# Shaping a minibinder against a DUF2795 protein

A glutamine projected from a helix of the target into a cluster of binder side chains: a phenylalanine, an aspartate and a tyrosine. The target was a DUF2795 domain-containing protein from the Parcubacteria group, possibly just one domain of it, and the binder was a helical protein of 91 residues. All structures and changes in binding were computed, not measured, and reflect how a structure prediction model rated each interface.

Target sequence: MSYTPMANINPGQVQQYLQGLNFPAEKDEIISNATEKGAGEDILGALRRLPDKSYDNTAEVNEEIGKGDTSE

Starting binder: SQSEEEDEEAIRLAVQFAPDYLQQIDNAVKRGKAKKFVKELSKLFKMYGPKVGRIFEDFVEENGVMEMSDEEIKAAMAEFFDLLEAALAAQ

Predicted starting complex, target first:
């Protein structure tokens, strides 16, 4: 219980740092918003690994984060 | 390996951000993407946890959400979050 799996970023944690965004949003807008909200390097690193495209909602963001995390 | 406490926490987090998801479903309705977003929400709630994911999938199936009009889907999603709040209060 002290340690979560390596993919320990859950949608609630991500959503906390995506509040205030106007969707659809570009990757750069997502990262800028999360930085302003005080996201740590684990969240920012996951966001930086996102494909460079427009995102229609936070569910799409979380889906892409999950894909990037499975290879490692 | 999922405990009742982990399931309850997942429900609580989903309810905490319900206003955000409801705003996003409203945007999806305005752009004609409501059914696409329902499918995306199914994946999202599975990431929250198996219980939240199952509650959502059962709700969608039982209410025929994928056969609804966009405005009906918007109302159904609000009802879903009411269901989650009730499930949390019963915990």
């Amino acid at each position: 219980m002290s340690y979560t799996p390596m993919a320990n970023i859950n949608p609630g944690q991500v959503q906390q740092y995506l509040q205030g965004l106007n969707f659809p949003a570009e990757k750069d807008e997502i990262i800028s918003n999360a930085t302003e909200k005080g996201a740590g390097e684990d969240i920012l690193g996951a966001l930086r690994r996102l494909p460079d495209k427009s995102y229609d909602n936070t569910a799409e963001v979380n889906e892409e984060i999950g894909k990037g995390d499975t290879s490692e | 390996s999922q405990s009742e406490e982990e399931d309850e926490e997942a429900i609580r987090l989903a309810v905490q951000f319900a206003p955000d998801y409801l705003q996003q479903i409203d945007n999806a309705v305005k752009r004609g993407k409501a059914k696409k977003f329902v499918k995306e929400l199914s994946k999202l709630f599975k990431m929250y946890g198996p219980k939240v994911g199952r509650i959502f999938e059962d709700f969608v199936e039982e209410n025929g959400v994928m056969e609804m009009s966009d405005e009906e889907i918007k109302a159904a999603m609000a009802e879903f979050f009411d269901l989650l709040e009730a499930a949390l209060a019963a915990q």

The binder's first helix ran past target Gln15 and Gln19, while its second faced Pro11 and an acidic stretch from Asp56 to Glu63. Each variant was built on the best design so far and compared with it.

## Around the target's Gln15 and Asn57

Y21V shortened binder Tyr21, which rested against target Gln15. Predicted binding was much weaker. Valine made no lasting contact, and binder Asp20 lost its hydrogen bond to Gln15, suggesting that this glutamine needed a ring's reach and broad face.

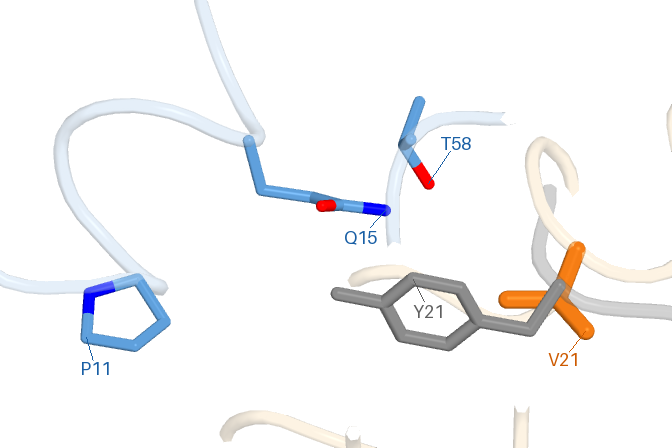
Y21V near target Pro11, Gln15 and Thr58, with the old side chain gray, the new one orange and target residues blue. Dashes in these pictures mark polar contacts in a single prediction; some don't hold up in repeat predictions, and the text doesn't count them.

E40G and Y48L changed binder Glu40, hydrogen-bonded to target Asn57, and Tyr48, which covered target Pro11 and Gly12. The variant scored below the starting design. Glycine only grazed target Ala59 and leucine kept just Pro11, so either loss could have mattered.

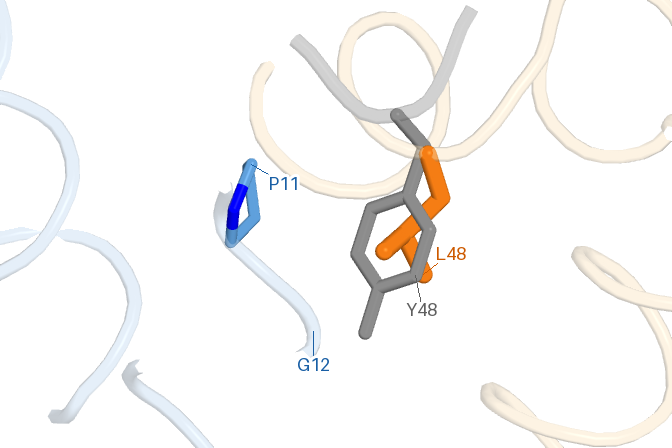
Y48L beside target Pro11 and Gly12.

E40D trimmed one methylene from the same binder glutamate at target Asn57. It came out ahead in the prediction and was carried forward. Aspartate kept the hydrogen bond and also nestled against Asn57, while binder Asn27 and Arg31 gained contacts with target loops. The closer fit apparently outweighed the like charges of target Glu60 and Glu63 nearby.

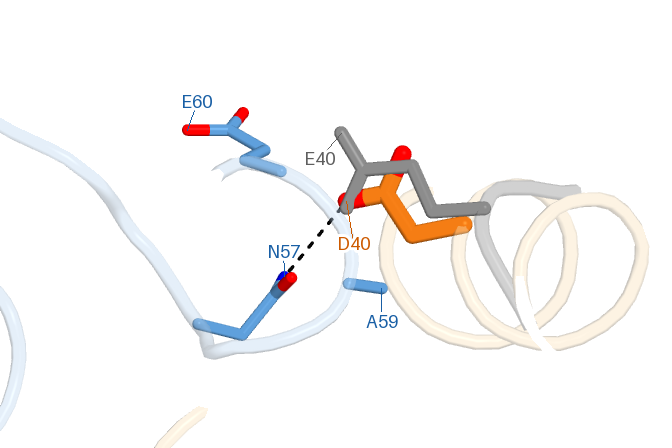
E40D with target Asn57, Ala59 and Glu60.

R12E and L44E replaced binder Arg12, which had no regular partner, and Leu44, which lay against target Pro11, Ala59 and Asn62. Predicted binding was weaker. Glu44 hydrogen-bonded to Asn62 but left Pro11. A carboxylate probably suited this partly nonpolar patch poorly, although R12E may have contributed.

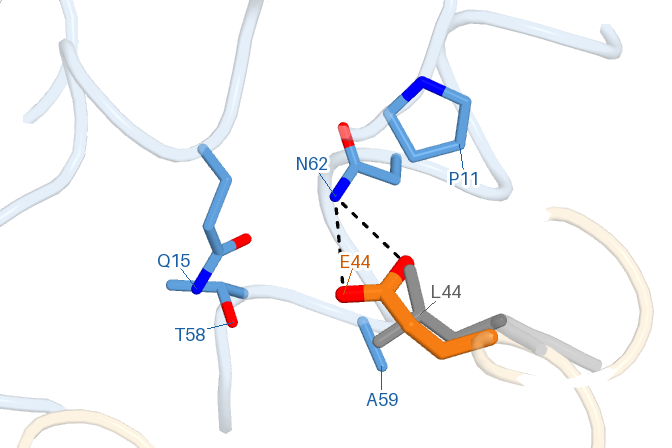
L44E among target Pro11, Gln15, Thr58, Ala59 and Asn62.

Y48F removed the hydroxyl from the binder ring over target Pro11 and Gly12. The prediction hardly moved, and the substitution was not kept. Phenylalanine touched Pro11 and Gln15, while binder Asp20 let go of Gln15. The hydroxyl seemed dispensable.

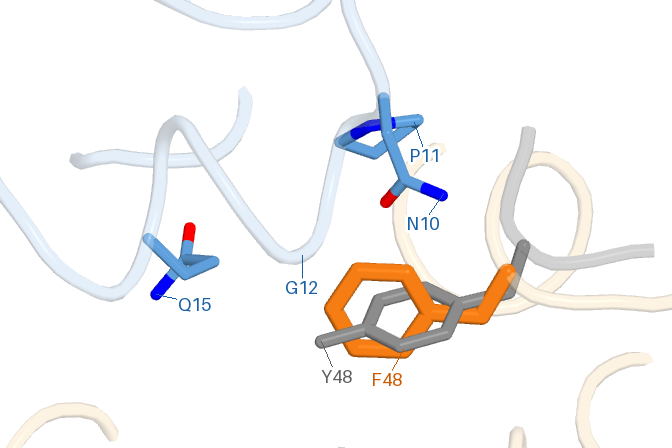
Y48F with target Asn10, Pro11, Gly12 and Gln15.

F37Q and L88D altered binder Phe37, which leaned on target Asn57, and Leu88, outside the interface. The pair scored above the best design so far, and both were retained. Glutamine added a hydrogen bond to Asn57, whereas Asp88 touched nothing on the target. Neither was tested alone, so the gain could not be assigned.

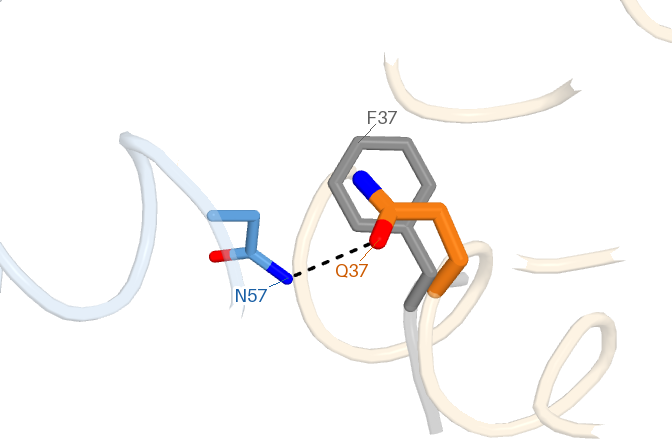
F37Q next to target Asn57.

## The glutamine-rich helix and the loops

F17L, Q24R, R31Q and K36E came together. Binder Phe17 had spanned target Gly12, Gln15, Gln16 and Gln19; Gln24 had hydrogen-bonded to target Thr58; and Arg31 and Lys36 had formed salt bridges with target Asp56. The variant fell far behind in the prediction, with no reliable placement of the binder. Losing positive charge opposite an acidic surface was one plausible cause among several.

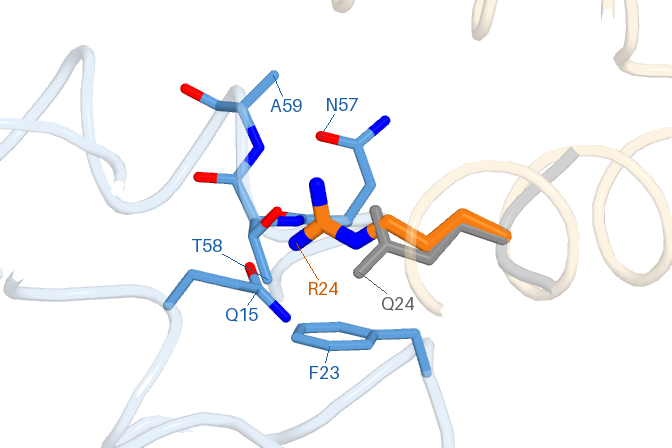
Q24R, laid onto the earlier design's pose, with target Gln15, Phe23, Asn57, Thr58 and Ala59.

The next variant combined F17M, K36V, Q37K and L44I. These binder positions had met, respectively, the target's glutamine-rich helix, Asp56 and Glu60, Asn57, and the patch around Ala59. Predicted binding was far weaker. The model could not settle on a complex, leaving no contacts to explain the drop.

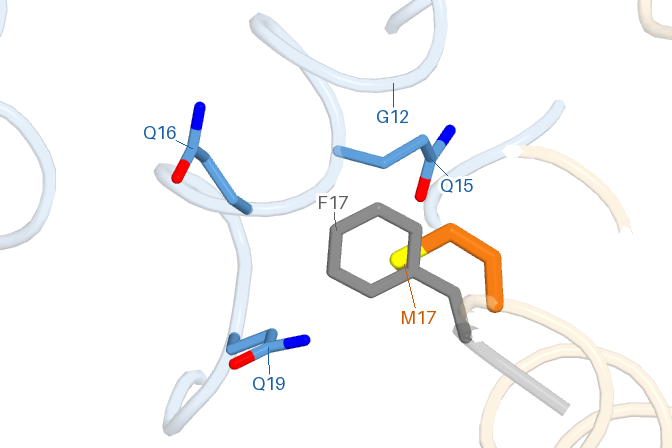
F17M with target Gly12, Gln15, Gln16 and Gln19.

Q23K changed binder Gln23, which made no consistent contact. It scored level with the best design so far and was set aside. Lysine reached target Asn22, but a hydrogen bond from so flexible a side chain was perhaps worth little.

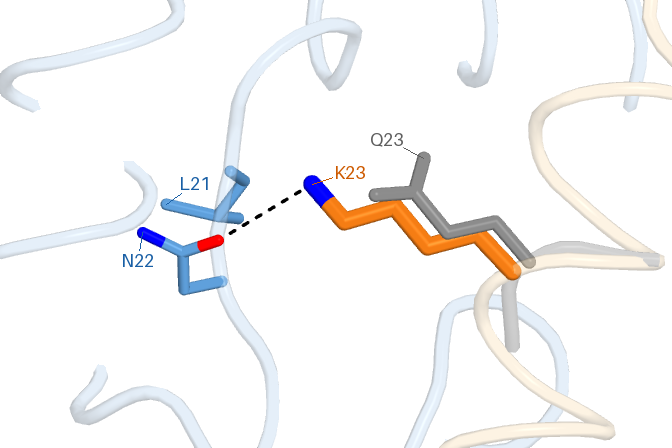
Q23K near target Leu21 and Asn22.

F17R put a charge in place of the binder ring lying along target Gln15, Gln16 and Gln19, while D40E lengthened the binder aspartate at target Asn57. The variant scored far below the best design so far, and its docking was uncertain. Undoing E40D presumably cost something, and arginine may have been a poor stand-in for the ring.

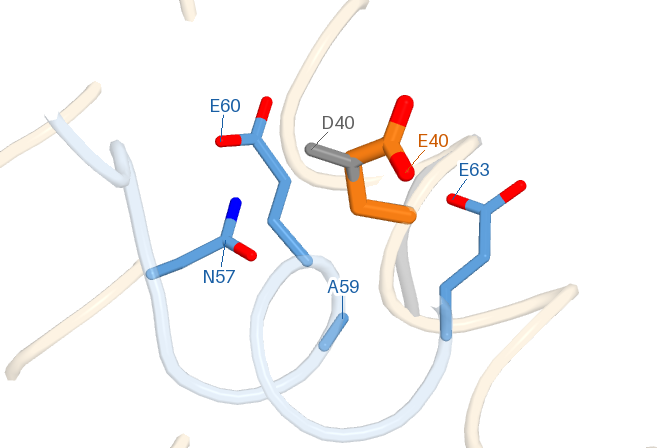
D40E, laid onto the earlier design's pose, with target Asn57, Ala59, Glu60 and Glu63.

D20N and R31N neutralized binder Asp20, hydrogen-bonded to target Gln15 and Gln19, and Arg31, which met target Pro24 and Asp56. Predicted binding weakened. Asn20 kept only a touch on Gln15, and Asn31 lost the target altogether, probably being too short. Either loss could account for the result.

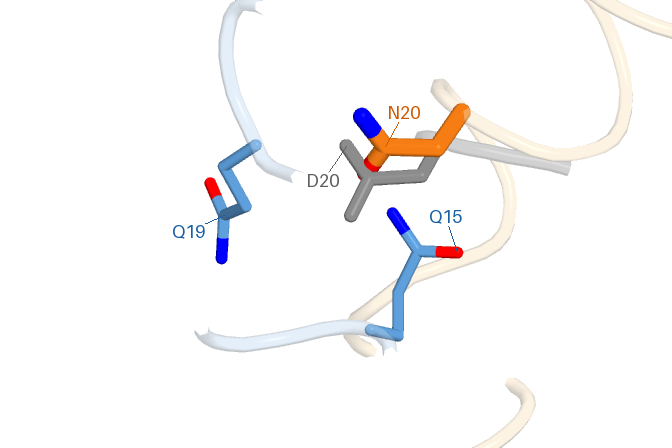
D20N beside target Gln15 and Gln19.

## Across both contact helices

Y21F, R31I, D40A and L44M changed the binder residues facing target Gln15, Asp56, Asn57 and Ala59, in that order. This variant came out far behind in the prediction and yielded no trustworthy complex. Isoleucine and alanine could not supply the former salt bridge and hydrogen bond, a possible explanation.

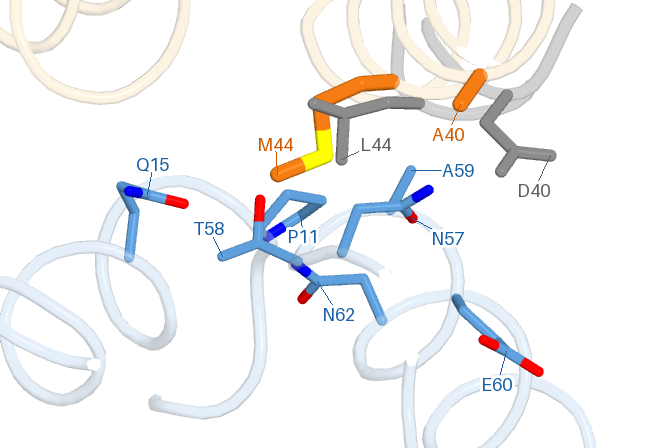
L44M and D40A with target Pro11, Gln15, Asn57, Thr58, Ala59, Glu60 and Asn62.

D20F, K33Q, M47L and M68K followed. Binder Asp20 had bonded to target Gln15 and Gln19, Lys33 had paired with target Asp56, and Met47 had touched target Pro11, Asn62 and Glu63; Met68 had no partner. Predicted binding dropped sharply. Phe20 found target Leu18, Gln19 and Phe23, but the salt bridge from position 33 vanished and Leu47 held only Asn62. The new nonpolar contacts apparently did not repay the losses.

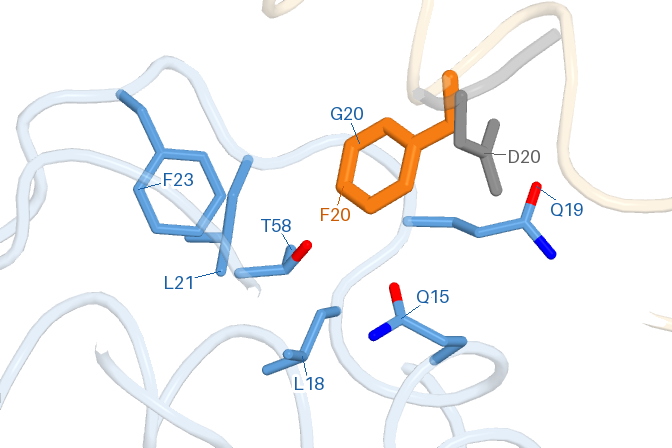
D20F among target Gln15, Leu18, Gln19, Gly20, Leu21, Phe23 and Thr58.

Y21F and Q23K paired changes at binder Tyr21, against target Gln15, and the unengaged Gln23. The prediction was essentially unchanged, and the pair was not adopted. Phe21 stayed on Gln15 and Lys23 bonded to target Asn22, while binder Asp20 left Gln15. At position 21, the ring seemed to matter more than the hydroxyl.

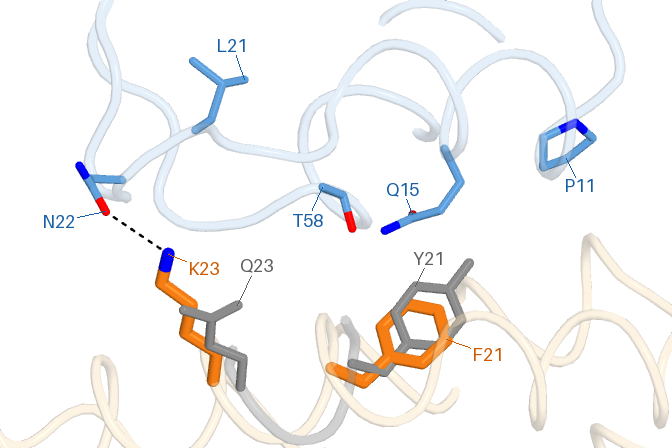
Y21F and Q23K with target Pro11, Gln15, Leu21, Asn22 and Thr58.

Y21F and Q23K were then joined by Q37F, at the binder glutamine bonded to target Asn57, and Y48F, at the binder tyrosine over target Pro11 and Gly12. Predicted binding was stronger, and all four were carried forward. Binder Phe21 and Phe48 both met target Gln15, Phe37 rested on Asn57, Lys23 bonded to target Asn22, and Asp20 shifted from Gln15 to the backbone of target Gly20. Three of these substitutions had been neutral before, so the gain may have come from Q37F or from the combination. Gln37's hydrogen bond was evidently not essential.

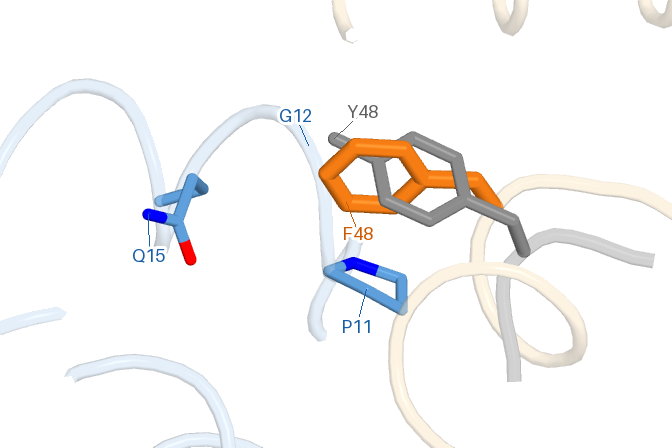
Y48F with target Pro11, Gly12 and Gln15.

F21W, K23E, D40E and F48Y changed the binder's partners for target Gln15, Asn22, Asn57 and Pro11, respectively. The variant scored far below the best design so far. Trp21 still touched Gln15, but Tyr48 did not, Glu23 lost Asn22, and Glu40 pressed against target Glu60. Added negative charge and the meeting of two carboxylates were plausible penalties.

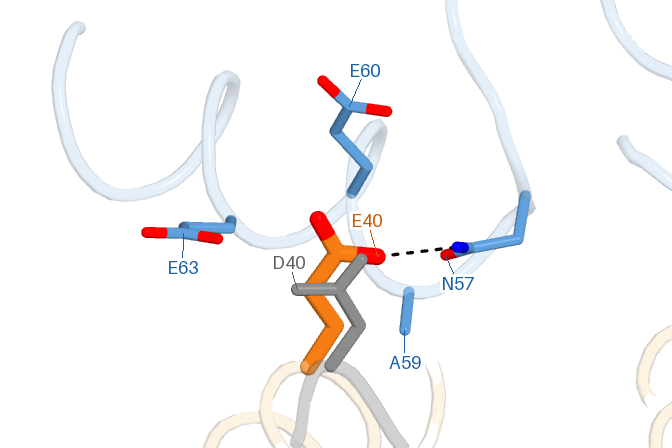
D40E with target Asn57, Ala59, Glu60 and Glu63.

R31K, K36D, D40I and F48Y altered binder Arg31 and Lys36, both paired with target Asp56, along with Asp40 at target Asn57 and Phe48 at target Pro11 and Gln15. Predicted binding was much weaker, and no dependable arrangement emerged. An aspartate at position 36 would likely have repelled target Asp56 and Glu60, though its effect was not isolated.

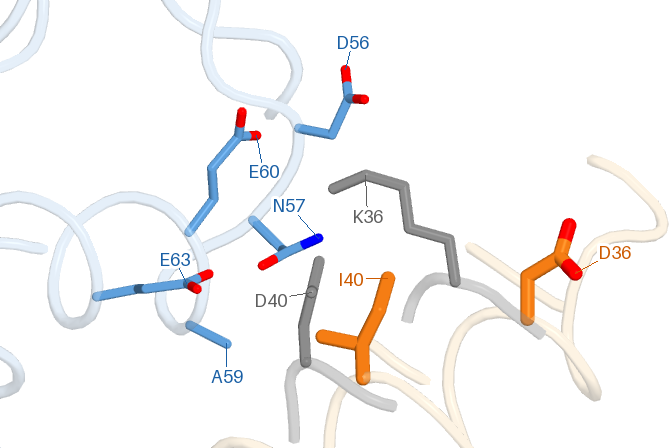
D40I and K36D with target Asp56, Asn57, Ala59, Glu60 and Glu63.

F17S, K23E, F37I and L41H replaced binder Phe17 on the target's glutamines, Lys23 at target Asn22, Phe37 at target Asn57, and Leu41, which brushed target Ala59. The variant ended far behind in the prediction. Ile37 and His41 both contacted Asn57, but Ser17 scarcely reached target Gln15, binder Phe21 lost it, and Glu23 only skimmed Asn22. Uncovering the glutamines probably contributed.

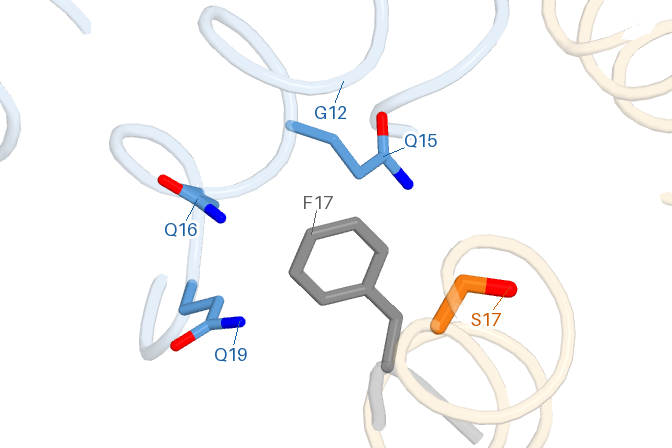
F17S with target Gly12, Gln15, Gln16 and Gln19.

## The complete interface

The best design overall carried Y21F, Q23K, E40D, Y48F and L88D, with position 37 back at phenylalanine. It scored far above the starting design, and its interface was predicted with confidence.

Final binder: SQSEEEDEEAIRLAVQFAPDFLKQIDNAVKRGKAKKFVKDLSKLFKMFGPKVGRIFEDFVEENGVMEMSDEEIKAAMAEFFDLLEAADAAQ

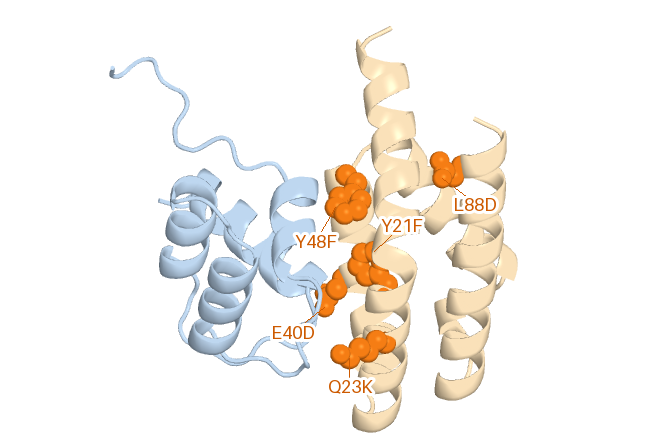
The final complex, with the target pale blue, the binder pale orange and side chains that differ from the start as orange spheres.

The predictions favored aromatic rings at binder positions 17, 21 and 48, surrounding target Gln15 and extending to Pro11, Gln16 and Gln19. Binder Leu44 and Met47 supplied nonpolar contact around target Asn62. At target Asn57, they favored a short aspartate at binder position 40, with phenylalanine or glutamine acceptable at 37. Binder Asp20, Lys23 and Gln24 provided hydrogen bonds to target Gly20, Asn22 and Thr58, while binder Arg31, Lys33, Lys36 and Lys43 complemented target Asp56, Glu60 and Glu63.

The predictions disfavored a small side chain at binder position 21 and glutamate in place of aspartate at 40. Replacing Phe17, putting acids at 23, 36 or 44, and removing the positive charges facing target Asp56 also accompanied weaker predicted binding, though only in variants with several substitutions.